A protein surface that mixes charged side chains, exposed backbone and small hydrophobic patches is an awkward thing to bind. Every polar group a binder covers gives up water and needs a suitable partner in return. Here that surface belongs to a LysM domain-containing protein from Acidobacteriota, and the binder is a 78-residue helical minibinder. The structures are computed, and every statement about binding is a prediction rather than a measurement.

Target sequence: MADLATLQQKYEPVLKAIDRFSPEGAALQDVSLEGDKLHVKATLPSQVCLNFVWDQIKKVDATYADLHHELVNTGGDTQPYTVKPGDMLSKVAQHFYGDGNLYPLIVKANSLANPDALKAGEKLTIPVKS

Starting binder: LLEFVRRLKQIIIFFIPKVQRKIRNAQEQLEEIAAEDDPDEDEAEEIFEELQRYERILRIAQRILRFLNRLRAYLQSQ

Each candidate is built on, and compared with, the best design so far, called the reference. Changes are always to the binder.

## Candidate 1: position 31

Problem: What does reversing a charge in helix 1 with E31→K do?

Solution: Predicted affinity falls sharply, and no reliable bound structure emerges. E31 hydrogen-bonds to target T82 and lies against target K123. Lysine probably forfeits that bond while bringing like charges together.

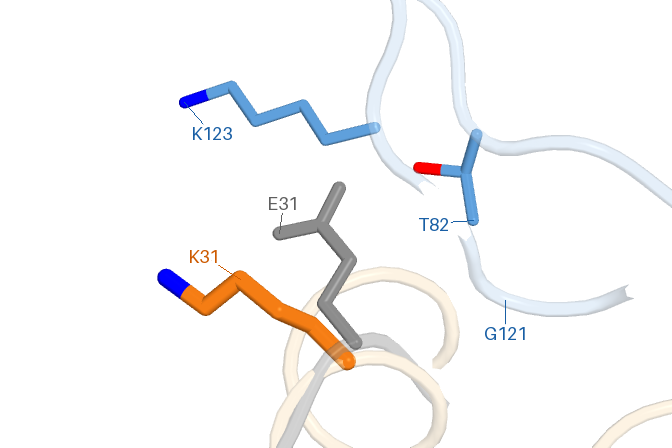
E31→K overlaid on the reference pose near target T82, G121 and K123, with the old side chain gray, the new one orange and target residues blue. Dashes in these pictures mark polar contacts in a single prediction; the text follows the consensus of the predictions, so the two can differ.

## Candidate 2: positions 20 and 73

Problem: How does Q20→R/A73→I, enlarging a residue in each helix, fare?

Solution: It brings a large predicted loss, with no dependable placement. Q20 hydrogen-bonds to target S22 and to the backbone of S22 and A26, while A73 rests on target L4 and A5. Either replacement could crowd its site.

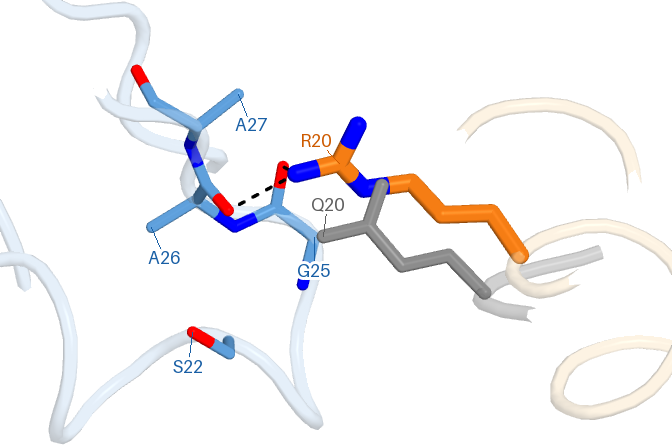
Q20→R near target S22, G25 and A26.

## Candidate 3: positions 34 and 55

Problem: What follows from A34→I/E55→N?

Solution: Predicted binding is greatly reduced, and the docking becomes uncertain. A34 sits against target G121, where a branched side chain may not fit. Asparagine also cannot keep E55's salt bridge to target K84, so the cause is ambiguous.

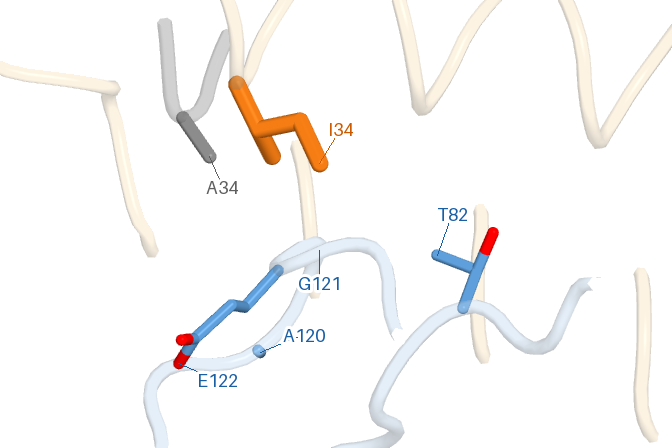
A34→I near target A120, G121 and E122.

## Candidate 4: position 30

Problem: What happens when L30→A trims helix 1?

Solution: The change is computed to be strongly unfavorable, leaving no convincing complex. L30 only grazes target T82 and G121, so its contacts do not explain the result.

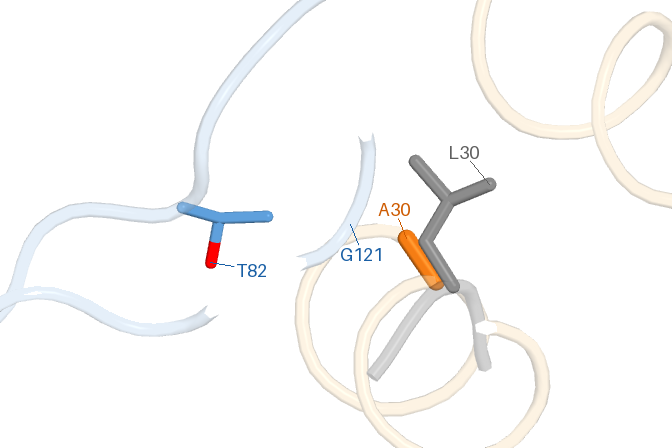
L30→A near target T82 and G121.

## Candidate 5: positions 16 and 66

Problem: Does I16→Q/R66→Y raise or lower predicted affinity?

Solution: Predicted affinity falls. Position 16 is marginal to the interface with either residue. R66, however, forms a salt bridge with target D19, whereas tyrosine merely brushes target L15. The missing charge pair is the likelier cause.

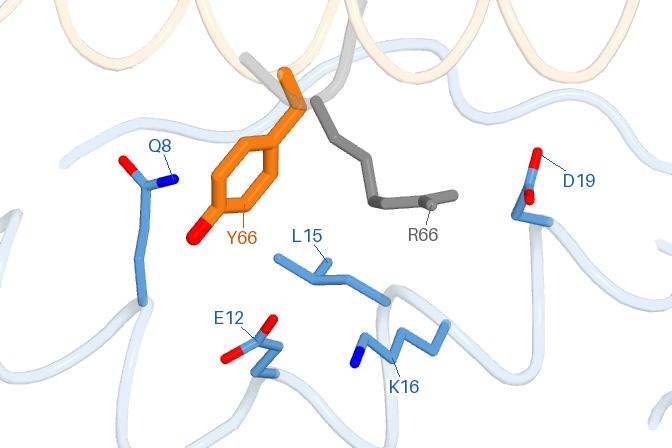
R66→Y near target L15, K16 and D19.

## Candidate 6: position 62

Problem: What comes of shortening an amide in helix 2 with Q62→N?

Solution: Predicted binding is improved, and this becomes the reference. Asparagine keeps the hydrogen bond to target S22 and the packing on D19. Binder L51 now reaches target K84, and R66 adds a salt bridge to target E12. The shorter side chain may let the helix settle closer.

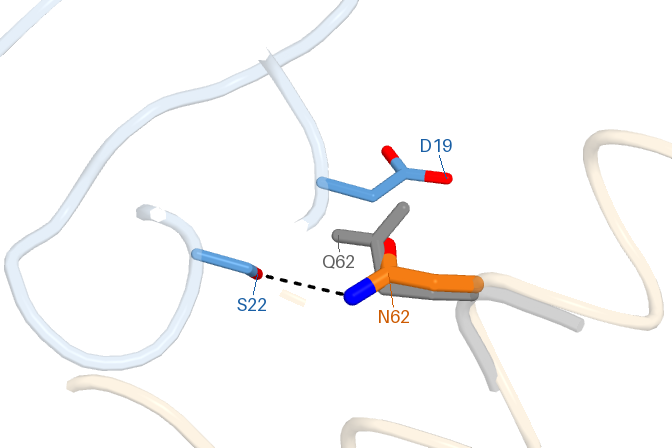
Q62→N near target D19 and S22.

## Candidate 7: positions 62 and 65

Problem: How does helix 2 respond to N62→K/L65→Y?

Solution: Predicted affinity drops steeply, and the binder has no clear placement. Lysine could in principle pair with target D19, but it replaces the compact amide bonded to S22. Tyrosine adds bulk where L65 skims target L28. Either could be responsible.

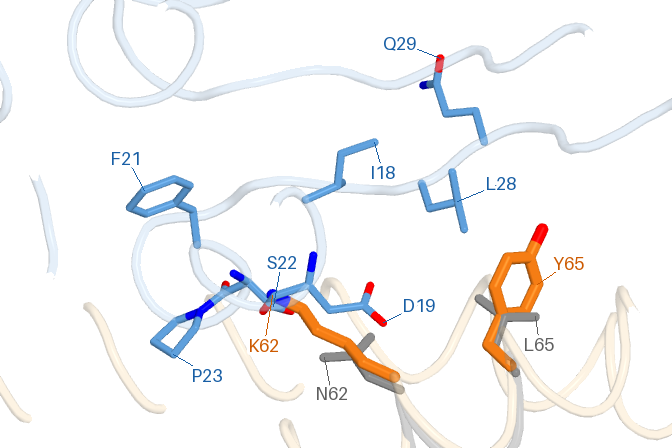
N62→K/L65→Y overlaid on the reference pose near target D19, S22 and L28.

## Candidate 8: position 34

Problem: What does a polar side chain, A34→N, do in helix 1?

Solution: The predicted loss is large, with no trustworthy pose. This time the change at 34 stands alone. Together with the isoleucine candidate, it suggests that the space against target G121 is too tight for much more than a methyl group.

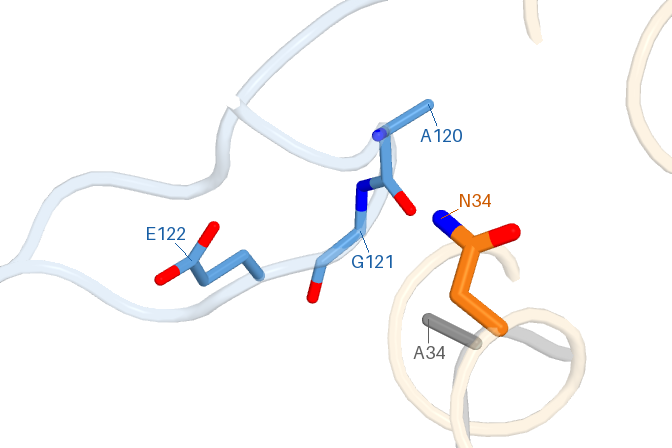
A34→N overlaid on the reference pose near target A120, G121 and E122.

## Candidate 9: positions 30 and 69

Problem: Where does L30→G/N69→K lead?

Solution: Predicted binding is much reduced, and no firm arrangement appears. Glycine removes the leucine that already proved sensitive and tends to loosen helices. N69 packs on target V31 and makes a backbone hydrogen bond with Q8, a setting that may not suit a charge.

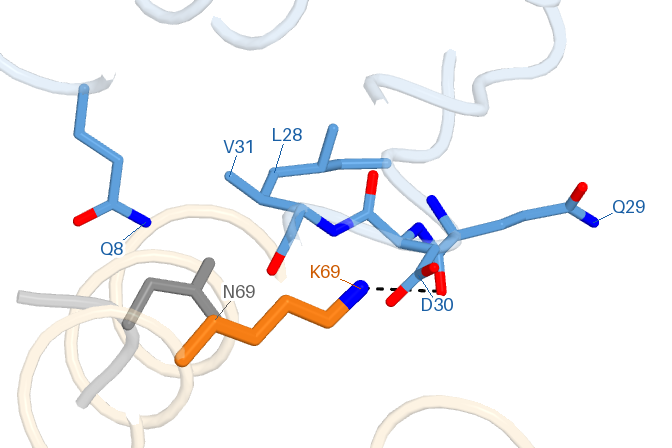
N69→K near target Q8, D30 and V31.

## Candidate 10: positions 44 and 62

Problem: What is the effect of A44→E/N62→Q?

Solution: The pair is computed to be highly unfavorable, with no settled pose. Q62 restores the starting residue, so this is simply the starting binder plus E44. Since that binder does dock, glutamate is implicated, although A44 has no persistent target contact to explain why.

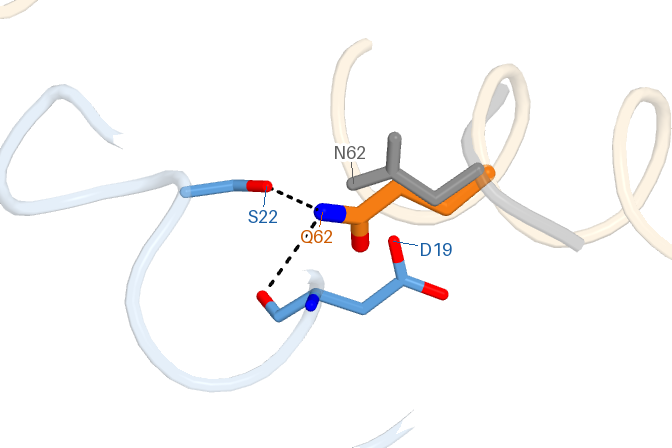
N62→Q near target D19 and S22.

## Candidate 11: positions 23 and 31

Problem: How does I23→V/E31→K fare in helix 1?

Solution: Predicted affinity falls a long way, and the pose is unresolved. Valine shortens a side chain resting on target P23. But E31→K is damaging by itself in the first candidate, so little can be concluded about valine.

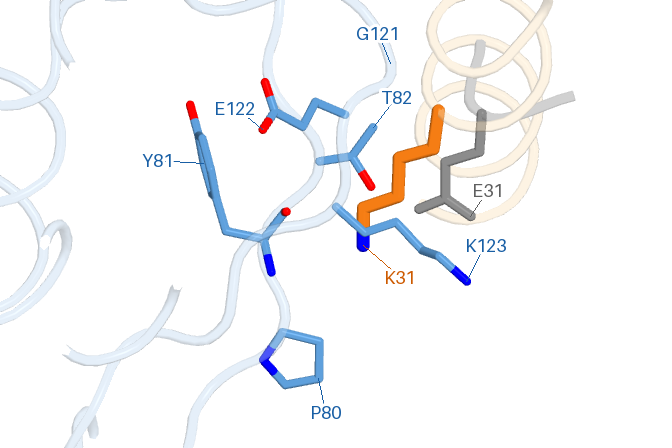
E31→K overlaid on the reference pose near target T82, G121 and K123.

## Candidate 12: positions 27 and 70

Problem: What results from Q27→N/R70→F, one change in each helix?

Solution: There is a predicted gain, and both changes carry forward. N27 still packs on target T82 and adds a hydrogen bond to K84. F70 trades arginine's salt bridge with target E12 for nonpolar contact with A5. Elsewhere, binder E55 leaves target K84 for P23, and binder K9 pairs with target D30. Either change could supply the benefit.

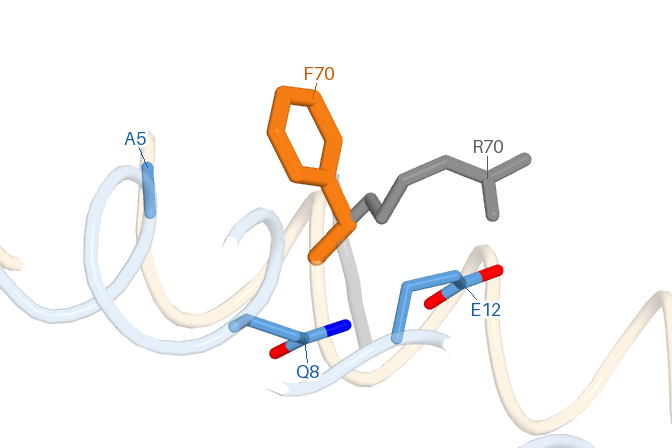
R70→F near target A5, Q8 and E12.

## Candidate 13: positions 51 and 69

Problem: What does L51→I/N69→L do to helix 2?

Solution: Predicted affinity rises, giving a new reference. I51 packs on target K84 as leucine did. L69 lies on target L28 and D30, where asparagine touched V31. Binder R66 gains packing on target L15 and L28, and F70 shifts from target A5 to L4, while the K9 salt bridge disappears. Better hydrophobic packing plausibly explains the gain, though neither change is tested alone.

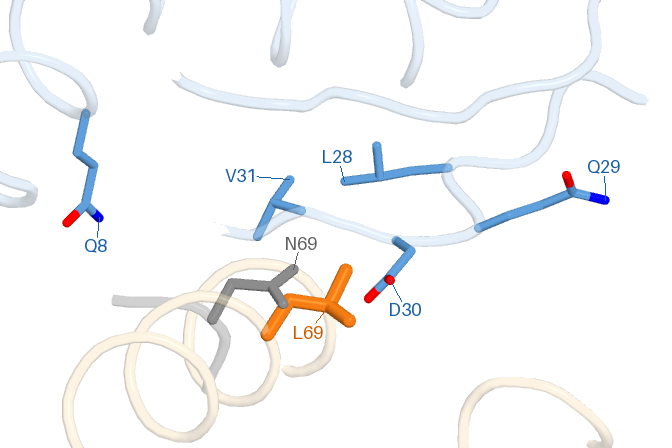
N69→L near target L28, D30 and V31.

## Candidate 14: position 58

Problem: Does moving a side-chain branch with L58→I matter?

Solution: Predicted binding is essentially unchanged, so L58 stays. Both isomers cover target S22 and P23, which suggests some tolerance of shape. Binder R66 loses its contact with target L15 at no evident cost.

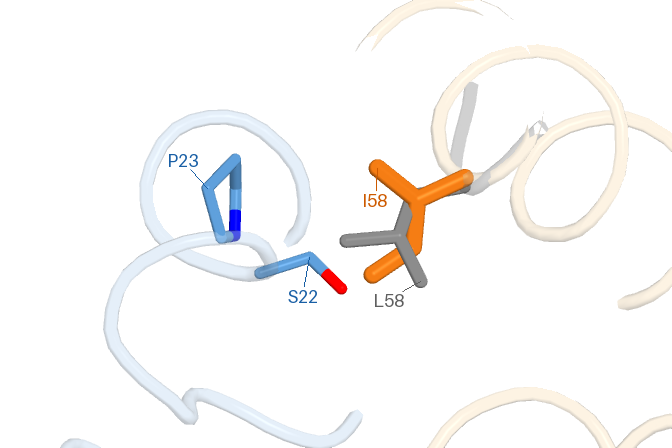
L58→I near target S22 and P23.

## Candidate 15: positions 27 and 45

Problem: What does N27→S/E45→K bring?

Solution: Predicted affinity holds about level, and the reference stands. Serine retains the packing on target T82 but lacks the hydrogen bond to K84, which therefore looks dispensable. E45 only brushes target P85, and lysine finds no lasting partner.

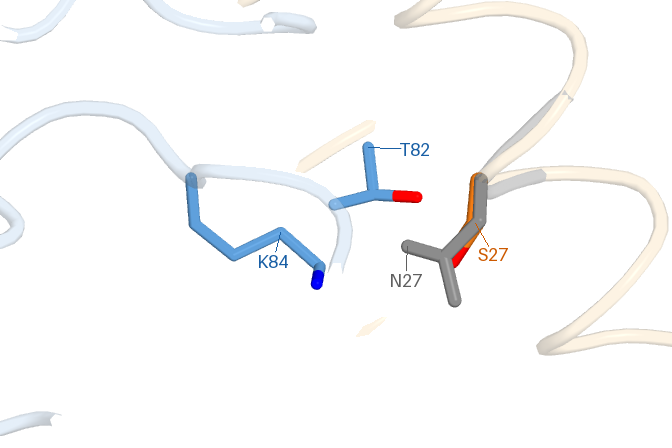
N27→S near target T82 and K84.

## Candidate 16: positions 48 and 62

Problem: How does F48→P/N62→R affect the design?

Solution: Predicted binding is severely reduced. R62 gains a salt bridge with target D19 but gives up the hydrogen bond to S22. P48 keeps contact with target P85, loses K84 and may distort helix 2. Binder F70 also slips off target L38. The new charge pair evidently cannot compensate.

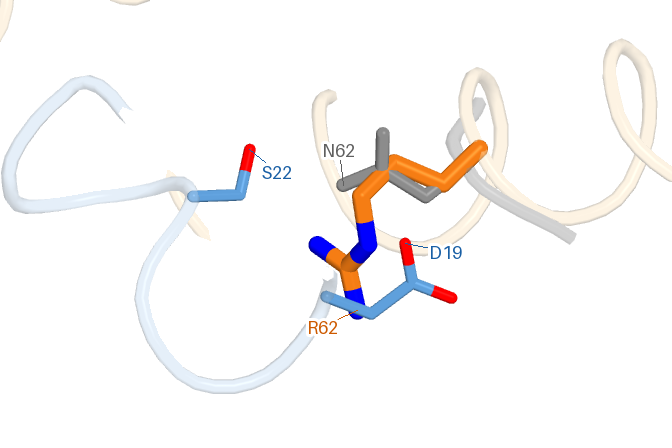
N62→R near target D19 and S22.

## Candidate 17: positions 48 and 55

Problem: What happens with the charged substitutions F48→R/E55→D?

Solution: The result is a large predicted loss. D55 touches target P23 just as glutamate does. R48 reaches target P85 but no longer packs on K84, whose positive charge may repel it. Losing the aromatic ring is a plausible cause, shared with the previous candidate but not isolated.

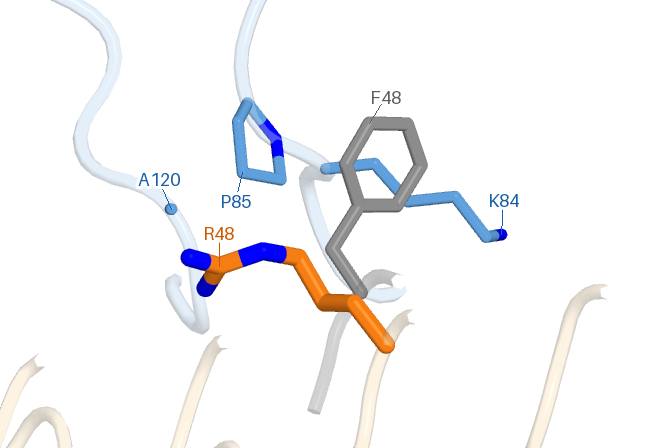
F48→R near target K84, P85 and A120.

## Candidate 18: positions 62 and 72

Problem: How do the aromatic residues of N62→F/R72→Y fare?

Solution: They are computed to be unfavorable. F62 packs on target D19 and L28 but cannot hydrogen-bond to S22. Y72 loses steady contact, giving up arginine's salt bridge to target D30 and hydrogen bond to the V31 backbone. Binder R66 also switches from target D19 to E12, and F70 leaves target L15 and V31.

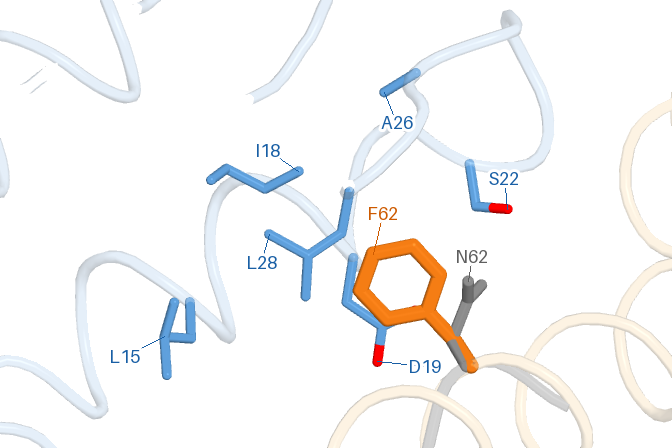
N62→F near target D19, S22 and L28.

## Candidate 19: positions 27 and 44

Problem: What is the outcome of N27→Q/A44→I?

Solution: Predicted affinity is about the same, and neither change is kept. Q27 packs on target T82 without bonding to K84, and I44 only skirts target P85 and A120. This tolerance at 27 hints that R70→F drove the gain in candidate 12.

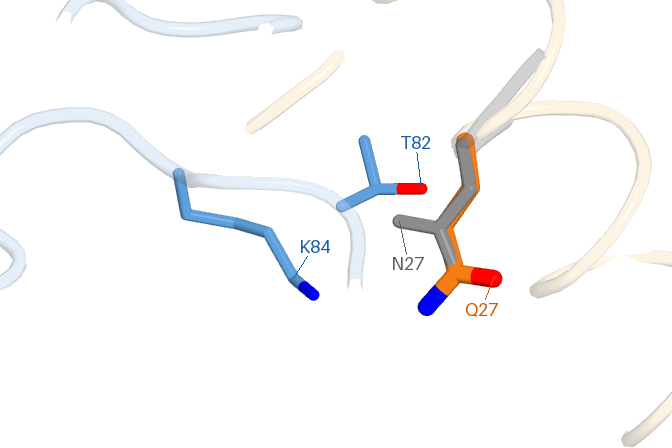
N27→Q near target T82 and K84.

## What the target asks of a binder

The best design is candidate 13, which carries Q27→N/L51→I/Q62→N/N69→L/R70→F. Its interface is modelled with confidence, and its predicted binding is far better than at the start.

Final binder: LLEFVRRLKQIIIFFIPKVQRKIRNANEQLEEIAAEDDPDEDEAEEIFEEIQRYERILRIANRILRFLLFLRAYLQSQ

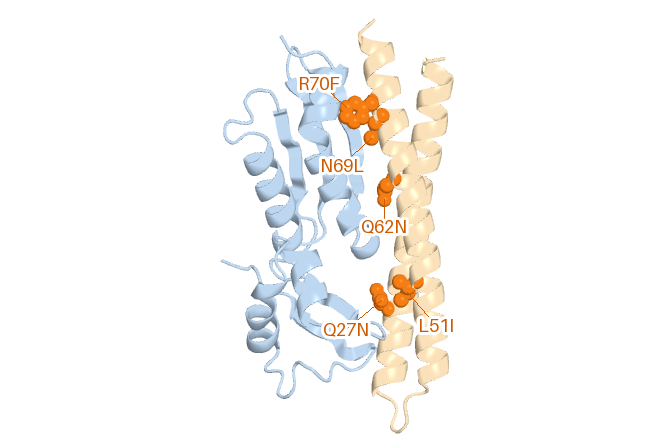
The final complex, with the target pale blue, the binder pale orange and side chains that differ from the start as orange spheres.

On helix 1, the predictions favor glutamate at 31 facing target T82 and K123, a small residue at 34 against target G121, and leucine at 30, which ends up packed on target T82 and K84. Q20 supplies hydrogen bonds to target S22 and A26. Position 27 accepts asparagine, serine or glutamine.

On helix 2, they favor a short amide at 62 for target S22, and leucine or isoleucine at 58 over target P23. Evidence from paired changes supports arginines at 66 and 72 for target D19 and D30, and phenylalanine at 48 over target K84 and P85. It also supports hydrophobic residues at 69 and 70, with L69 on target L28 and F70 nestled among target L4, L15, V31 and L38.

The predictions argue against lysine at 31, extra bulk at 34, trimming 30 and glutamate at 44. Every candidate with a long basic or aromatic residue at 62 also loses predicted affinity, though always alongside another change.